How does a binder grip a surface that is part exposed backbone, part grease and part charge? This site, on a bacterial DUF5659 domain-containing protein, posed exactly that problem. Strands lay beside helices, and leucines, a valine and a phenylalanine were interspersed with acids and lysines. Covering the nonpolar groups meant taking water from their polar neighbors, which would then need new partners.

The target had this sequence: MKNQTPDNNFITSDFYVAAFLLAYKYQLVGINKTDARRFRFVFVDQPGRPQFVEGYFLGYTDVNAKEFVLAIKELKSLMYNDAIS

The starting binder was a nanobody of 124 residues: QWQLVESGGGLVQAGGSLRLSCTASGRITGLTVLGWYRQTAGNEREWVAYILGSRITNYADSVKGRFTISRDNAKNTVYLQMNSLKPEDTAVYYCAAGKVFVTDARAPSSYSSWGQGTPVTVSS

The predicted pose of the binder on its target:
């Protein structure tokens, strides 16, 4: 079976939501700059993502602390190098 | 612009392993997205894997759990470790490089530089 449908992407400009999704192995497929040096992080969406992100904001989910810190560091490295331009 | 040269392809029995290497002429940094694609005769290139930054990796469903992409910036090299090879993995494998700010790292249009390819044949 092959998935031939264009992917439904989830896009967020919230840095910590992006790091949280990375730590949960969501697939980051792109990083776009918007105006004013803001970043949009593009993920392959998955069923249940809205409830999952809501749980993050409400404090009802957990995350592997090491994976979350690594995700934060990786995203900052990508953003910092671009921001200097 | 990177000039990319793949190596490590060849003939291997099903169940075997190969490690592909791709060396770039220019500097590879954390702002470089690197990918592997493959192509069989009469078909479009198929995305296999990409690496964004140092550890953000993703794989096509057909290769998850068997293939691993990695990079060594000091050597300007990206690798594809291919384990548990199957005859359907037979293809010409291409590495690709581009700038990390892309809409979709799975899309070939996200990459500005391509190698000439290295053939891999997996016999049953």
């Amino acid at each position: 079976m092959k998935n031939q449908t264009p992917d439904n992407n989830f896009i967020t400009s919230d840095f910590y939501v992006a790091a949280f999704l990375l730590a949960y192995k969501y697939q980051l497929v792109g990083i776009n700059k918007t105006d004013a040096r803001r970043f949009r992080f593009v993920f392959v969406d998955q069923p249940g993502r809205p409830q999952f992100v809501e749980g993050y904001f409400l404090g009802y989910t957990d995350v592997n602390a090491k994976e979350f810190v690594l995700a934060i560091k990786e995203l900052k490295s990508l953003m910092y190098n671009d921001a200097i331009s | 612009q990177w000039q990319l040269v793949e190596s490590g392809g060849g003939l291997v029995q099903a169940g075997g392993s190969l490690r592909l290497s791709c060396t770039a002429s220019g500097r590879i940094t954390g702002l470089t997205v690197l990918g592997w694609y493959r192509q069989t005769a009469g078909n479009e290139r198929e995305w296999v894997a990409y690496i964004l930054g140092s550890r953000i990796t993703n794989y096509a469903d057909s290769v998850k759990g068997r293939f691993t992409i990695s990079r060594d910036n000091a050597k300007n090299t990206v690798y594809l470790q291919m384990n548990s090879l199957k005859p359907e993995d037979t293809a010409v494998y291409y590495c690709a490089a581009g700038k990390v700010f892309v809409t979709d790292a799975r899309a070939p249009s996200s990459y500005s530089s391509w190698g000439q390819g290295t053939p891999v044949t997996v016999s049953s």

Every structure and outcome here was computed, and none was measured by experiment. Residues are numbered sequentially along each chain, without an antibody numbering scheme.

At the outset, the binder's CDR3 loop ran along a target strand, with Val102 and Ala105 making backbone hydrogen bonds to target Ile31 and Val29. CDR2 met the helix carrying target Glu74, and CDR1 touched target Asn81. In each round, a script made swaps in the best design so far, the incumbent.

Round one put leucine in place of Ser54, which hydrogen-bonded to target Glu74, and isoleucine in place of Val100, which rested on target Leu78. With these swaps applied, binding was predicted to be roughly maintained, and the incumbent stayed. Leu54 lost the hydrogen bonds, while Ile100 kept the packing. New links, from binder Arg55 to target Glu74 and binder Arg106 to target Asn9, may have offset the loss.

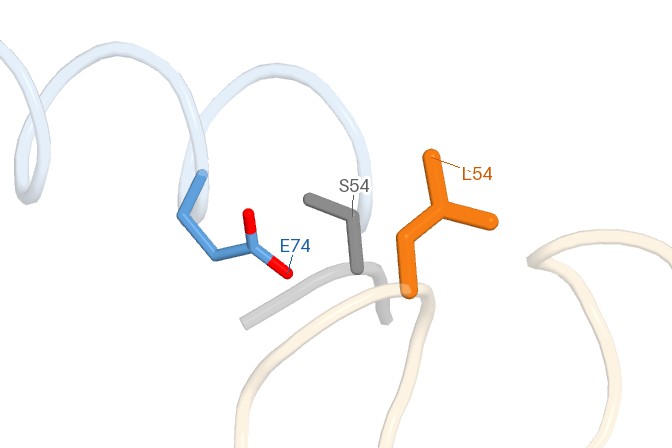
Leucine in place of Ser54 beside target Glu74, with the old side chain gray, the new one orange and the target blue. Dashes in these pictures mark polar contacts in a single prediction; the text counts only contacts that most of the models share.

Round two tried tyrosine in place of Phe101 and serine in place of Thr103, both in CDR3. The phenylalanine lay against target Ile31 and Phe39, and the threonine hydrogen-bonded to target Asn32. Relative to the incumbent, the pair seemed in the model to favor complex formation, and both were carried forward. Ser103 kept the bond. Tyr101 kept the packing, reached target Lys33 and hydrogen-bonded to the backbone of target Leu78. That added reach may have helped, but neither swap was tested alone.

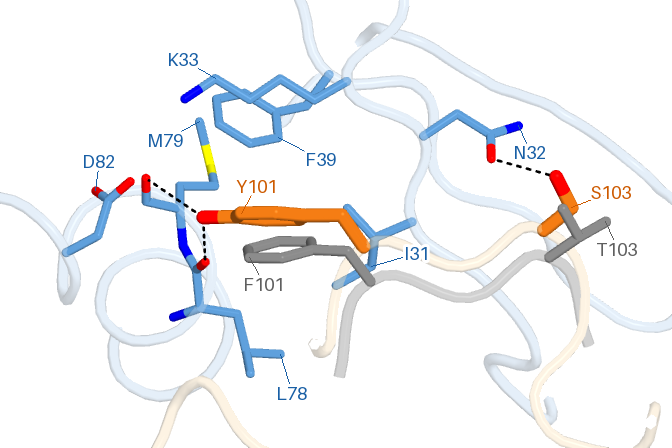
Tyrosine in place of Phe101 and serine in place of Thr103, near target Ile31, Asn32, Phe39 and Leu78.

Round three brought arginine in place of Leu31, which lay against target Leu78, Asn81 and Asp82, and asparagine in place of Arg106, which covered target Val29. Predicted binding with these swaps worsened sharply. The variant could not be placed reliably on the target, so there were no new contacts to interpret. Disturbed nonpolar packing in CDR1, CDR3 or both was a plausible cause.

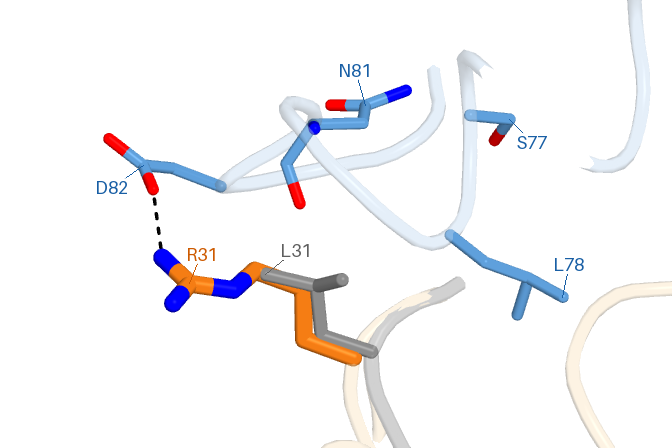
Arginine in place of Leu31, with target Leu78, Asn81 and Asp82.

Round four put aspartate in place of the binder's Gly30, which grazed target Leu78, and tryptophan in place of Ala105, which held target Val29 through its backbone. Set against the incumbent, this variant was a stronger predicted binder, and it took over. Trp105 kept the backbone bond and spread across target Leu28, Val29, Gly30 and Ile31, while Asp30 only brushed the helix. A broad indole can bury strand surface that a methyl group cannot reach, which suggested an explanation, though the gain belonged to the pair.

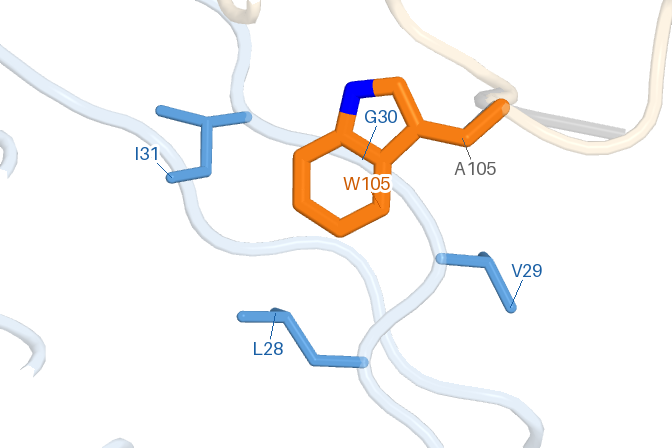
Tryptophan in place of Ala105, with target Leu28, Val29, Gly30 and Ile31.

Round five tried asparagine in place of Arg55, which formed a salt bridge with target Glu74, and arginine in place of Tyr101, which sat among target Ile31, Lys33, Phe39 and Asp82. Bearing these swaps, the binder was expected to bind less strongly. Asn55 hardly reached the glutamate. Arg101 gained a salt bridge to target Asp82, but left Ile31 and approached the positive Lys33. The new ion pair apparently could not repay those costs.

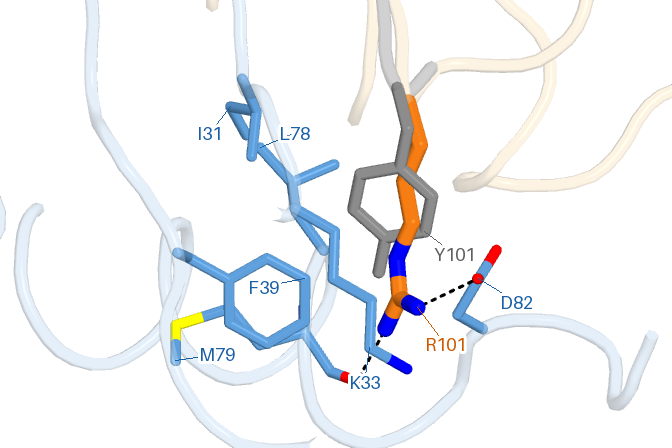
Arginine in place of Tyr101, among target Ile31, Lys33, Phe39 and Asp82.

Round six placed isoleucine in place of Leu52, a CDR2 residue touching target Leu78, and glutamate in place of Arg106, which lay on target Val29 and paired with target Asp7. In this binder, the swaps greatly reduced computed binding. Ile52 still met the leucine, but Glu106 lost the salt bridge and most of the packing. A shorter, negative side chain probably suited this spot poorly, given the nearby aspartate.

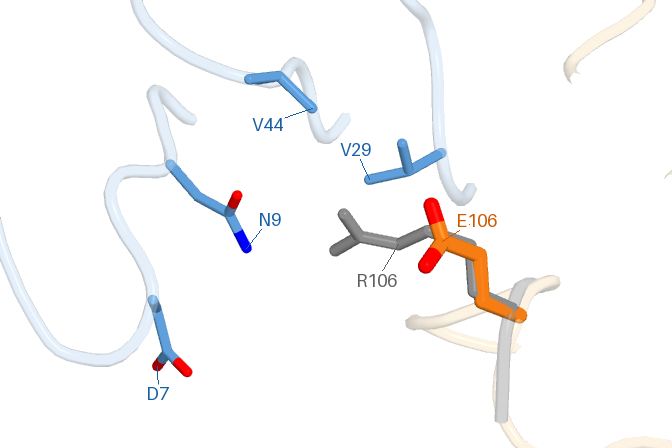
Glutamate in place of Arg106, with target Asp7, Asn9, Val29 and Val44.

Round seven introduced glutamate in place of Asp30, which skimmed target Ser77, Leu78 and Asn81, and asparagine in place of Leu52, which leaned on that same leucine. With both applied, predicted binding was severely reduced, and no dependable arrangement of the complex emerged. A polar amide would presumably be a poor partner for a leucine, but there were no contacts to confirm it.

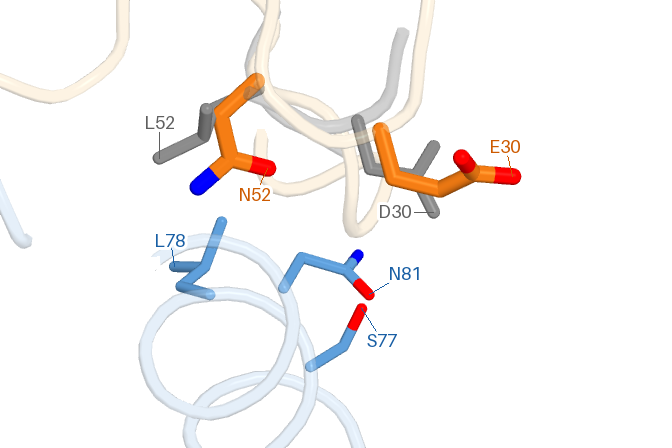
Asparagine in place of Leu52 and glutamate in place of Asp30, overlaid on the earlier design's pose near target Ser77, Leu78 and Asn81.

Round eight put arginine in place of Ile56, which contacted target Leu22, and alanine in place of Arg106, the partner of target Asp7 and Val29. Relative to the incumbent, the swaps were predicted to strongly disfavor complex formation. The model found no convincing fit. Pushing a charge into a nonpolar patch could have been responsible, as could removing the long CDR3 side chain.

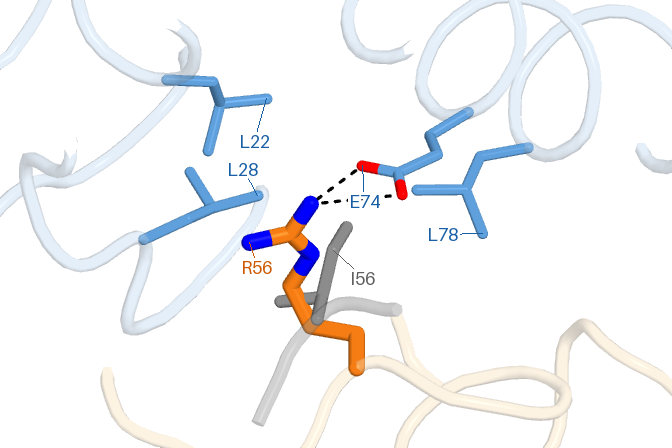
Arginine in place of Ile56, with target Leu22, Leu28, Glu74 and Leu78.

Round nine tried proline in place of Tyr101, whose ring met target Ile31 and Phe39, and tryptophan in place of Arg106, over target Val29. Modelled binding with these swaps worsened greatly, and the binder's position became uncertain. Proline offers no aromatic face and constrains the backbone, while tryptophan offers no positive charge, so either might have unsettled CDR3.

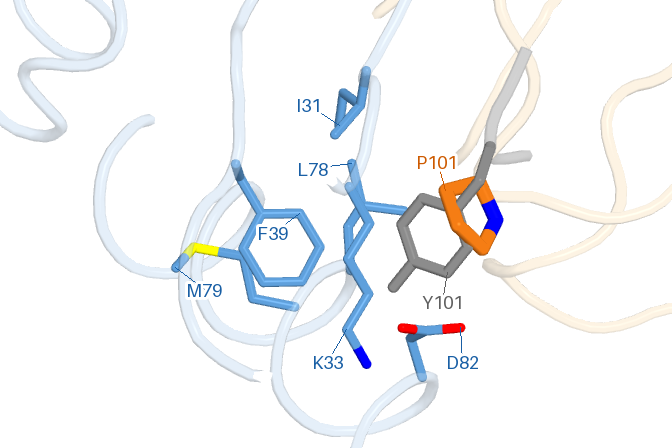
Proline in place of Tyr101, with target Ile31, Lys33, Phe39 and Asp82.

Round ten brought lysine in place of Arg55, which held target Glu74, and leucine in place of Val102, whose backbone paired with target Ile31. The variant, set against the incumbent, was a weaker binder in the prediction. Leu102 preserved the backbone bond, but Lys55 scarcely touched the glutamate. Positive charge alone seemed insufficient, perhaps because arginine reaches farther and presents a broad hydrogen-bonding edge.

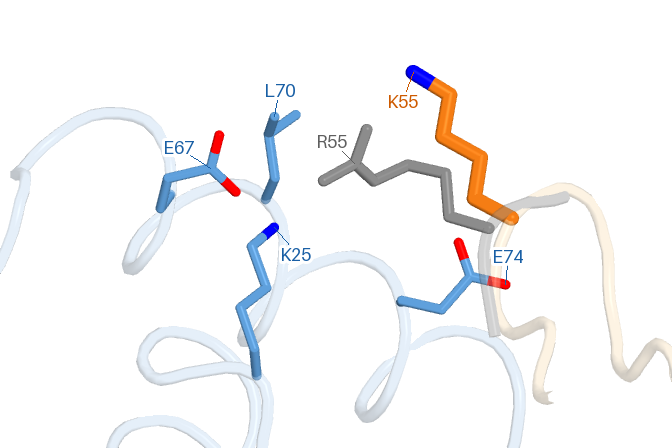
Lysine in place of Arg55, with target Lys25, Glu67, Leu70 and Glu74.

Round eleven combined asparagine in place of Leu31, which covered target Leu78, Asn81 and Asp82, with arginine in place of Tyr101, which lay on target Ile31 and Phe39. Bearing both, the binder was predicted to bind far less strongly. Asn31 retained only target Asn81. Arg101 again paired with target Asp82, while losing Ile31 and sitting close to Lys33. Both loops had surrendered hydrophobic contact, the likely source of the decline.

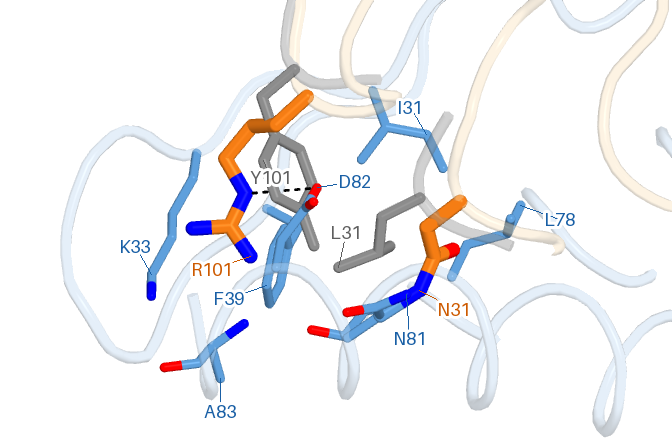
Arginine in place of Tyr101 and asparagine in place of Leu31, near target Ile31, Lys33, Asn81 and Asp82.

Round twelve put phenylalanine in place of Tyr101, which hydrogen-bonded to the backbone of target Leu78, and arginine in place of Ala107, which had no lasting target contact. In this binder, the pair boosted predicted binding and became part of the incumbent. Phe101 gave up the bond but still packed against target Ile31, Lys33, Phe39 and Asp82. Arg107 found no steady partner, and binder Asp30 gained a hydrogen bond to target Asn81. The contacts did not clearly explain the gain, though they suggested that the hydroxyl was dispensable.

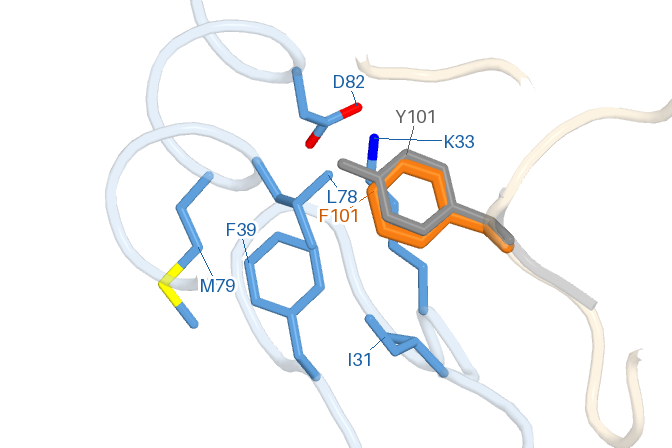
Phenylalanine in place of Tyr101, with target Ile31, Phe39, Leu78 and Asp82.

Round thirteen tried valine in place of Ser103, whose backbone bonded to target Asn32, and proline in place of Trp105, which spanned target Leu28 through Ile31. With these applied, binding was expected to be drastically reduced. No trustworthy complex was obtained. Proline lacks both the indole's surface and a backbone amide hydrogen, so it may have disrupted packing and strand pairing together.

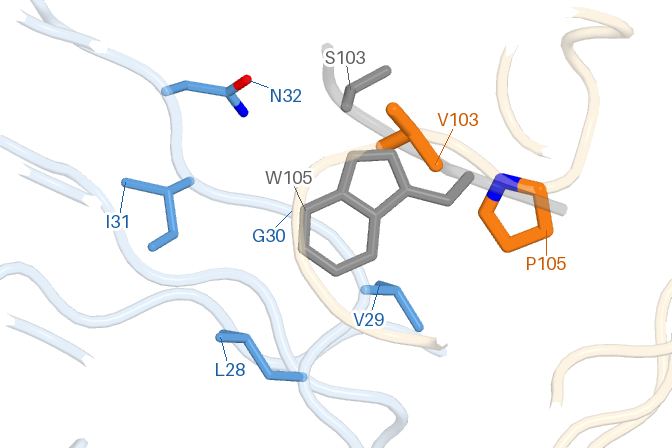
Proline in place of Trp105 and valine in place of Ser103, along target Leu28 through Asn32.

Round fourteen introduced valine in place of Tyr50, which bonded to the backbone of target Leu28, and methionine in place of Arg55, which now bridged target Glu67 and Glu74. Relative to the incumbent, these CDR2 swaps seemed to disfavor the modelled complex. Val50 had no persistent contact. Met55 settled against target Leu70, Ala71 and Glu74, but nonpolar packing probably could not replace the salt bridges.

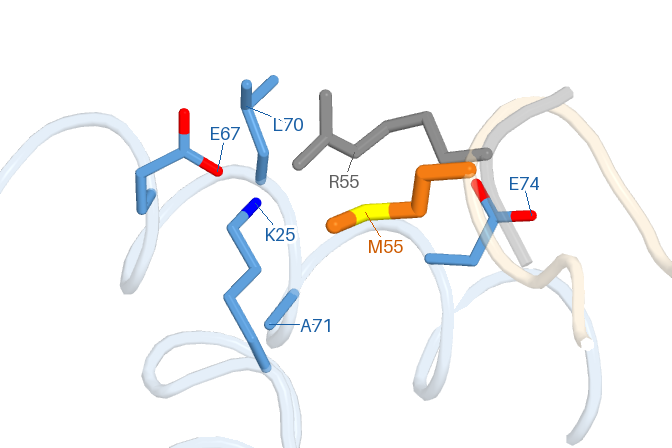
Methionine in place of Arg55, with target Glu67, Leu70, Ala71 and Glu74.

Round fifteen put tyrosine in place of both Phe101, nestled against target Ile31 and Phe39, and Val102, paired with the backbone of that isoleucine. Computed binding with these swaps worsened. Tyr101 regained its bond to target Leu78 and Tyr102 kept the strand pairing, while binder Arg55 lost its packing against target Glu74. The local contacts offered little explanation, but an extra hydrogen bond evidently guaranteed nothing.

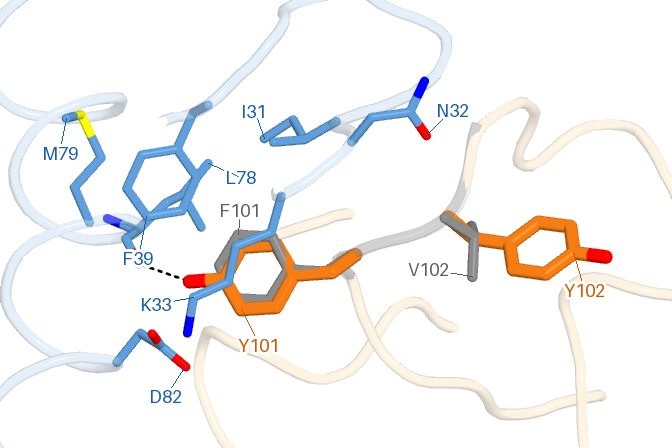
Tyrosine in place of both Phe101 and Val102, with target Ile31, Asn32, Phe39 and Leu78.

Round sixteen brought arginine in place of Gly53, which just brushed target Glu74, and leucine in place of Trp105, which covered the strand around target Val29. Set against the incumbent, the variant was predicted to be a much weaker binder. It also sat differently, with Leu105 at target Asn81 and Arg53 pairing with target Glu67, near the like charge of Lys25. Losing the indole or adding bulk at the glycine could have driven that shift.

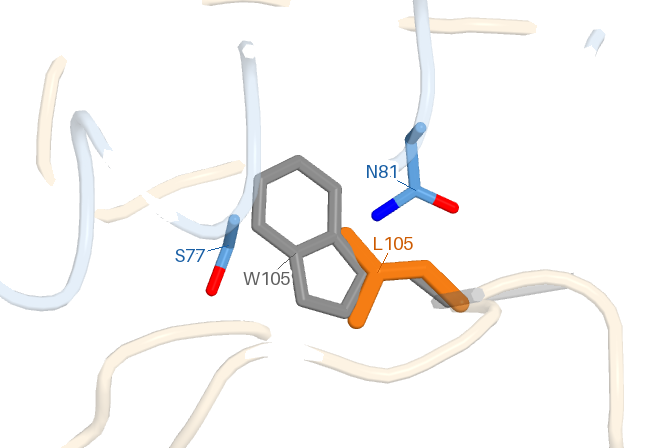
Leucine in place of Trp105 near target Ser77 and Asn81, with the old binder overlaid on the new pose.

Round seventeen tried leucine in place of Arg55, the partner of target Glu67 and Glu74, and asparagine in place of Arg106, which rested on target Val29. Bearing these swaps, the binder was computed to bind much less strongly. Leu55 kept the helix packing and a backbone hydrogen bond but made no salt bridges, and Asn106 lost steady contact. The grip had presumably loosened on helix and strand at once.

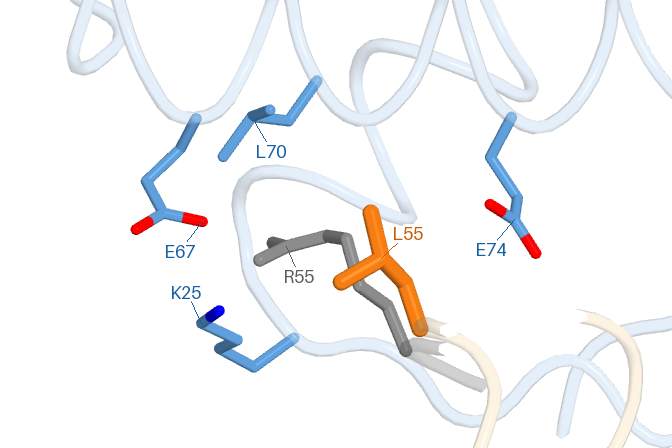
Leucine in place of Arg55, with target Lys25, Glu67, Leu70 and Glu74.

Round eighteen put serine in place of Phe101, which touched target Ile31, Lys33, Phe39 and Asp82, and methionine in place of Val102, the backbone partner of target Ile31. In this binder, the swaps steeply reduced predicted binding. Both new residues made only glancing contact, and the backbone bonds at binder positions 102 and 103 disappeared. Since leucine and tyrosine at 102 had preserved the pairing, the ring at 101 may have been helping to seat the loop.

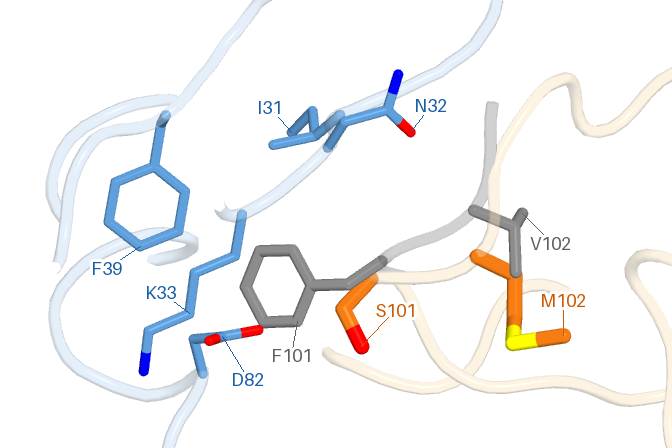
Serine in place of Phe101 and methionine in place of Val102, with target Ile31, Asn32 and Phe39.

Round nineteen placed methionine in place of both Tyr50, bonded to the backbone of target Leu28, and Val100, which only grazed target Ile31. With these applied, predicted binding was about maintained, and the incumbent stayed. Met50 made no lasting contact, whereas Met100 lay against target Ile31 and Leu78. The new packing may have balanced the lost bond, or neither may have mattered much.

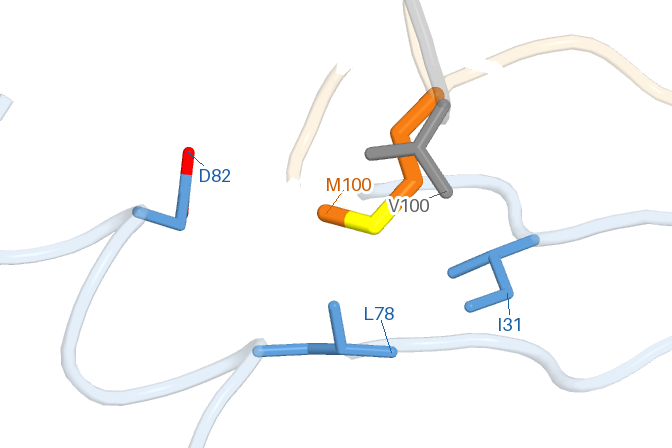
Methionine in place of Val100, with target Ile31, Leu78 and Asp82.

The best design overall was therefore the one from round twelve: QWQLVESGGGLVQAGGSLRLSCTASGRITDLTVLGWYRQTAGNEREWVAYILGSRITNYADSVKGRFTISRDNAKNTVYLQMNSLKPEDTAVYYCAAGKVFVSDWRRPSSYSSWGQGTPVTVSS

It carried aspartate in place of Gly30, serine in place of Thr103, tryptophan in place of Ala105 and arginine in place of Ala107, with position 101 back at phenylalanine. Its interface was modelled with confidence, and its predicted binding was far better than that of the starting nanobody.

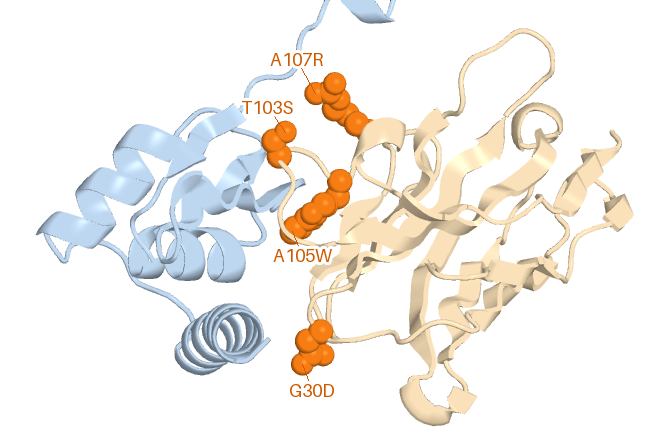
The whole final complex, with the target pale blue, the binder pale orange and the side chains that differ from the start as orange spheres.

So what did this target want from a binder? Because the swaps came in pairs, the lessons for single positions remain inferences. Along the strand, the predictions favored a CDR3 whose backbone paired with target Ile31 and Val29 through positions 102 and 105. They favored an aromatic ring at binder position 101, against target Ile31 and Phe39, with tryptophan at 105 across the strand. They also favored arginine at 106, over target Val29, since every variant that replaced it fared far worse.

On the helical side, the predictions favored arginine at binder position 55, facing target Glu67 and Glu74, leucines at 31 and 52 against target Leu78, and isoleucine at 56 against target Leu22. Binder positions 50, 54 and 100 appeared more forgiving. The changes to avoid, by these predictions, were polar or charged side chains at the hydrophobic contacts, proline in the strand-pairing stretch of CDR3, and a new salt bridge bought at the price of aromatic packing.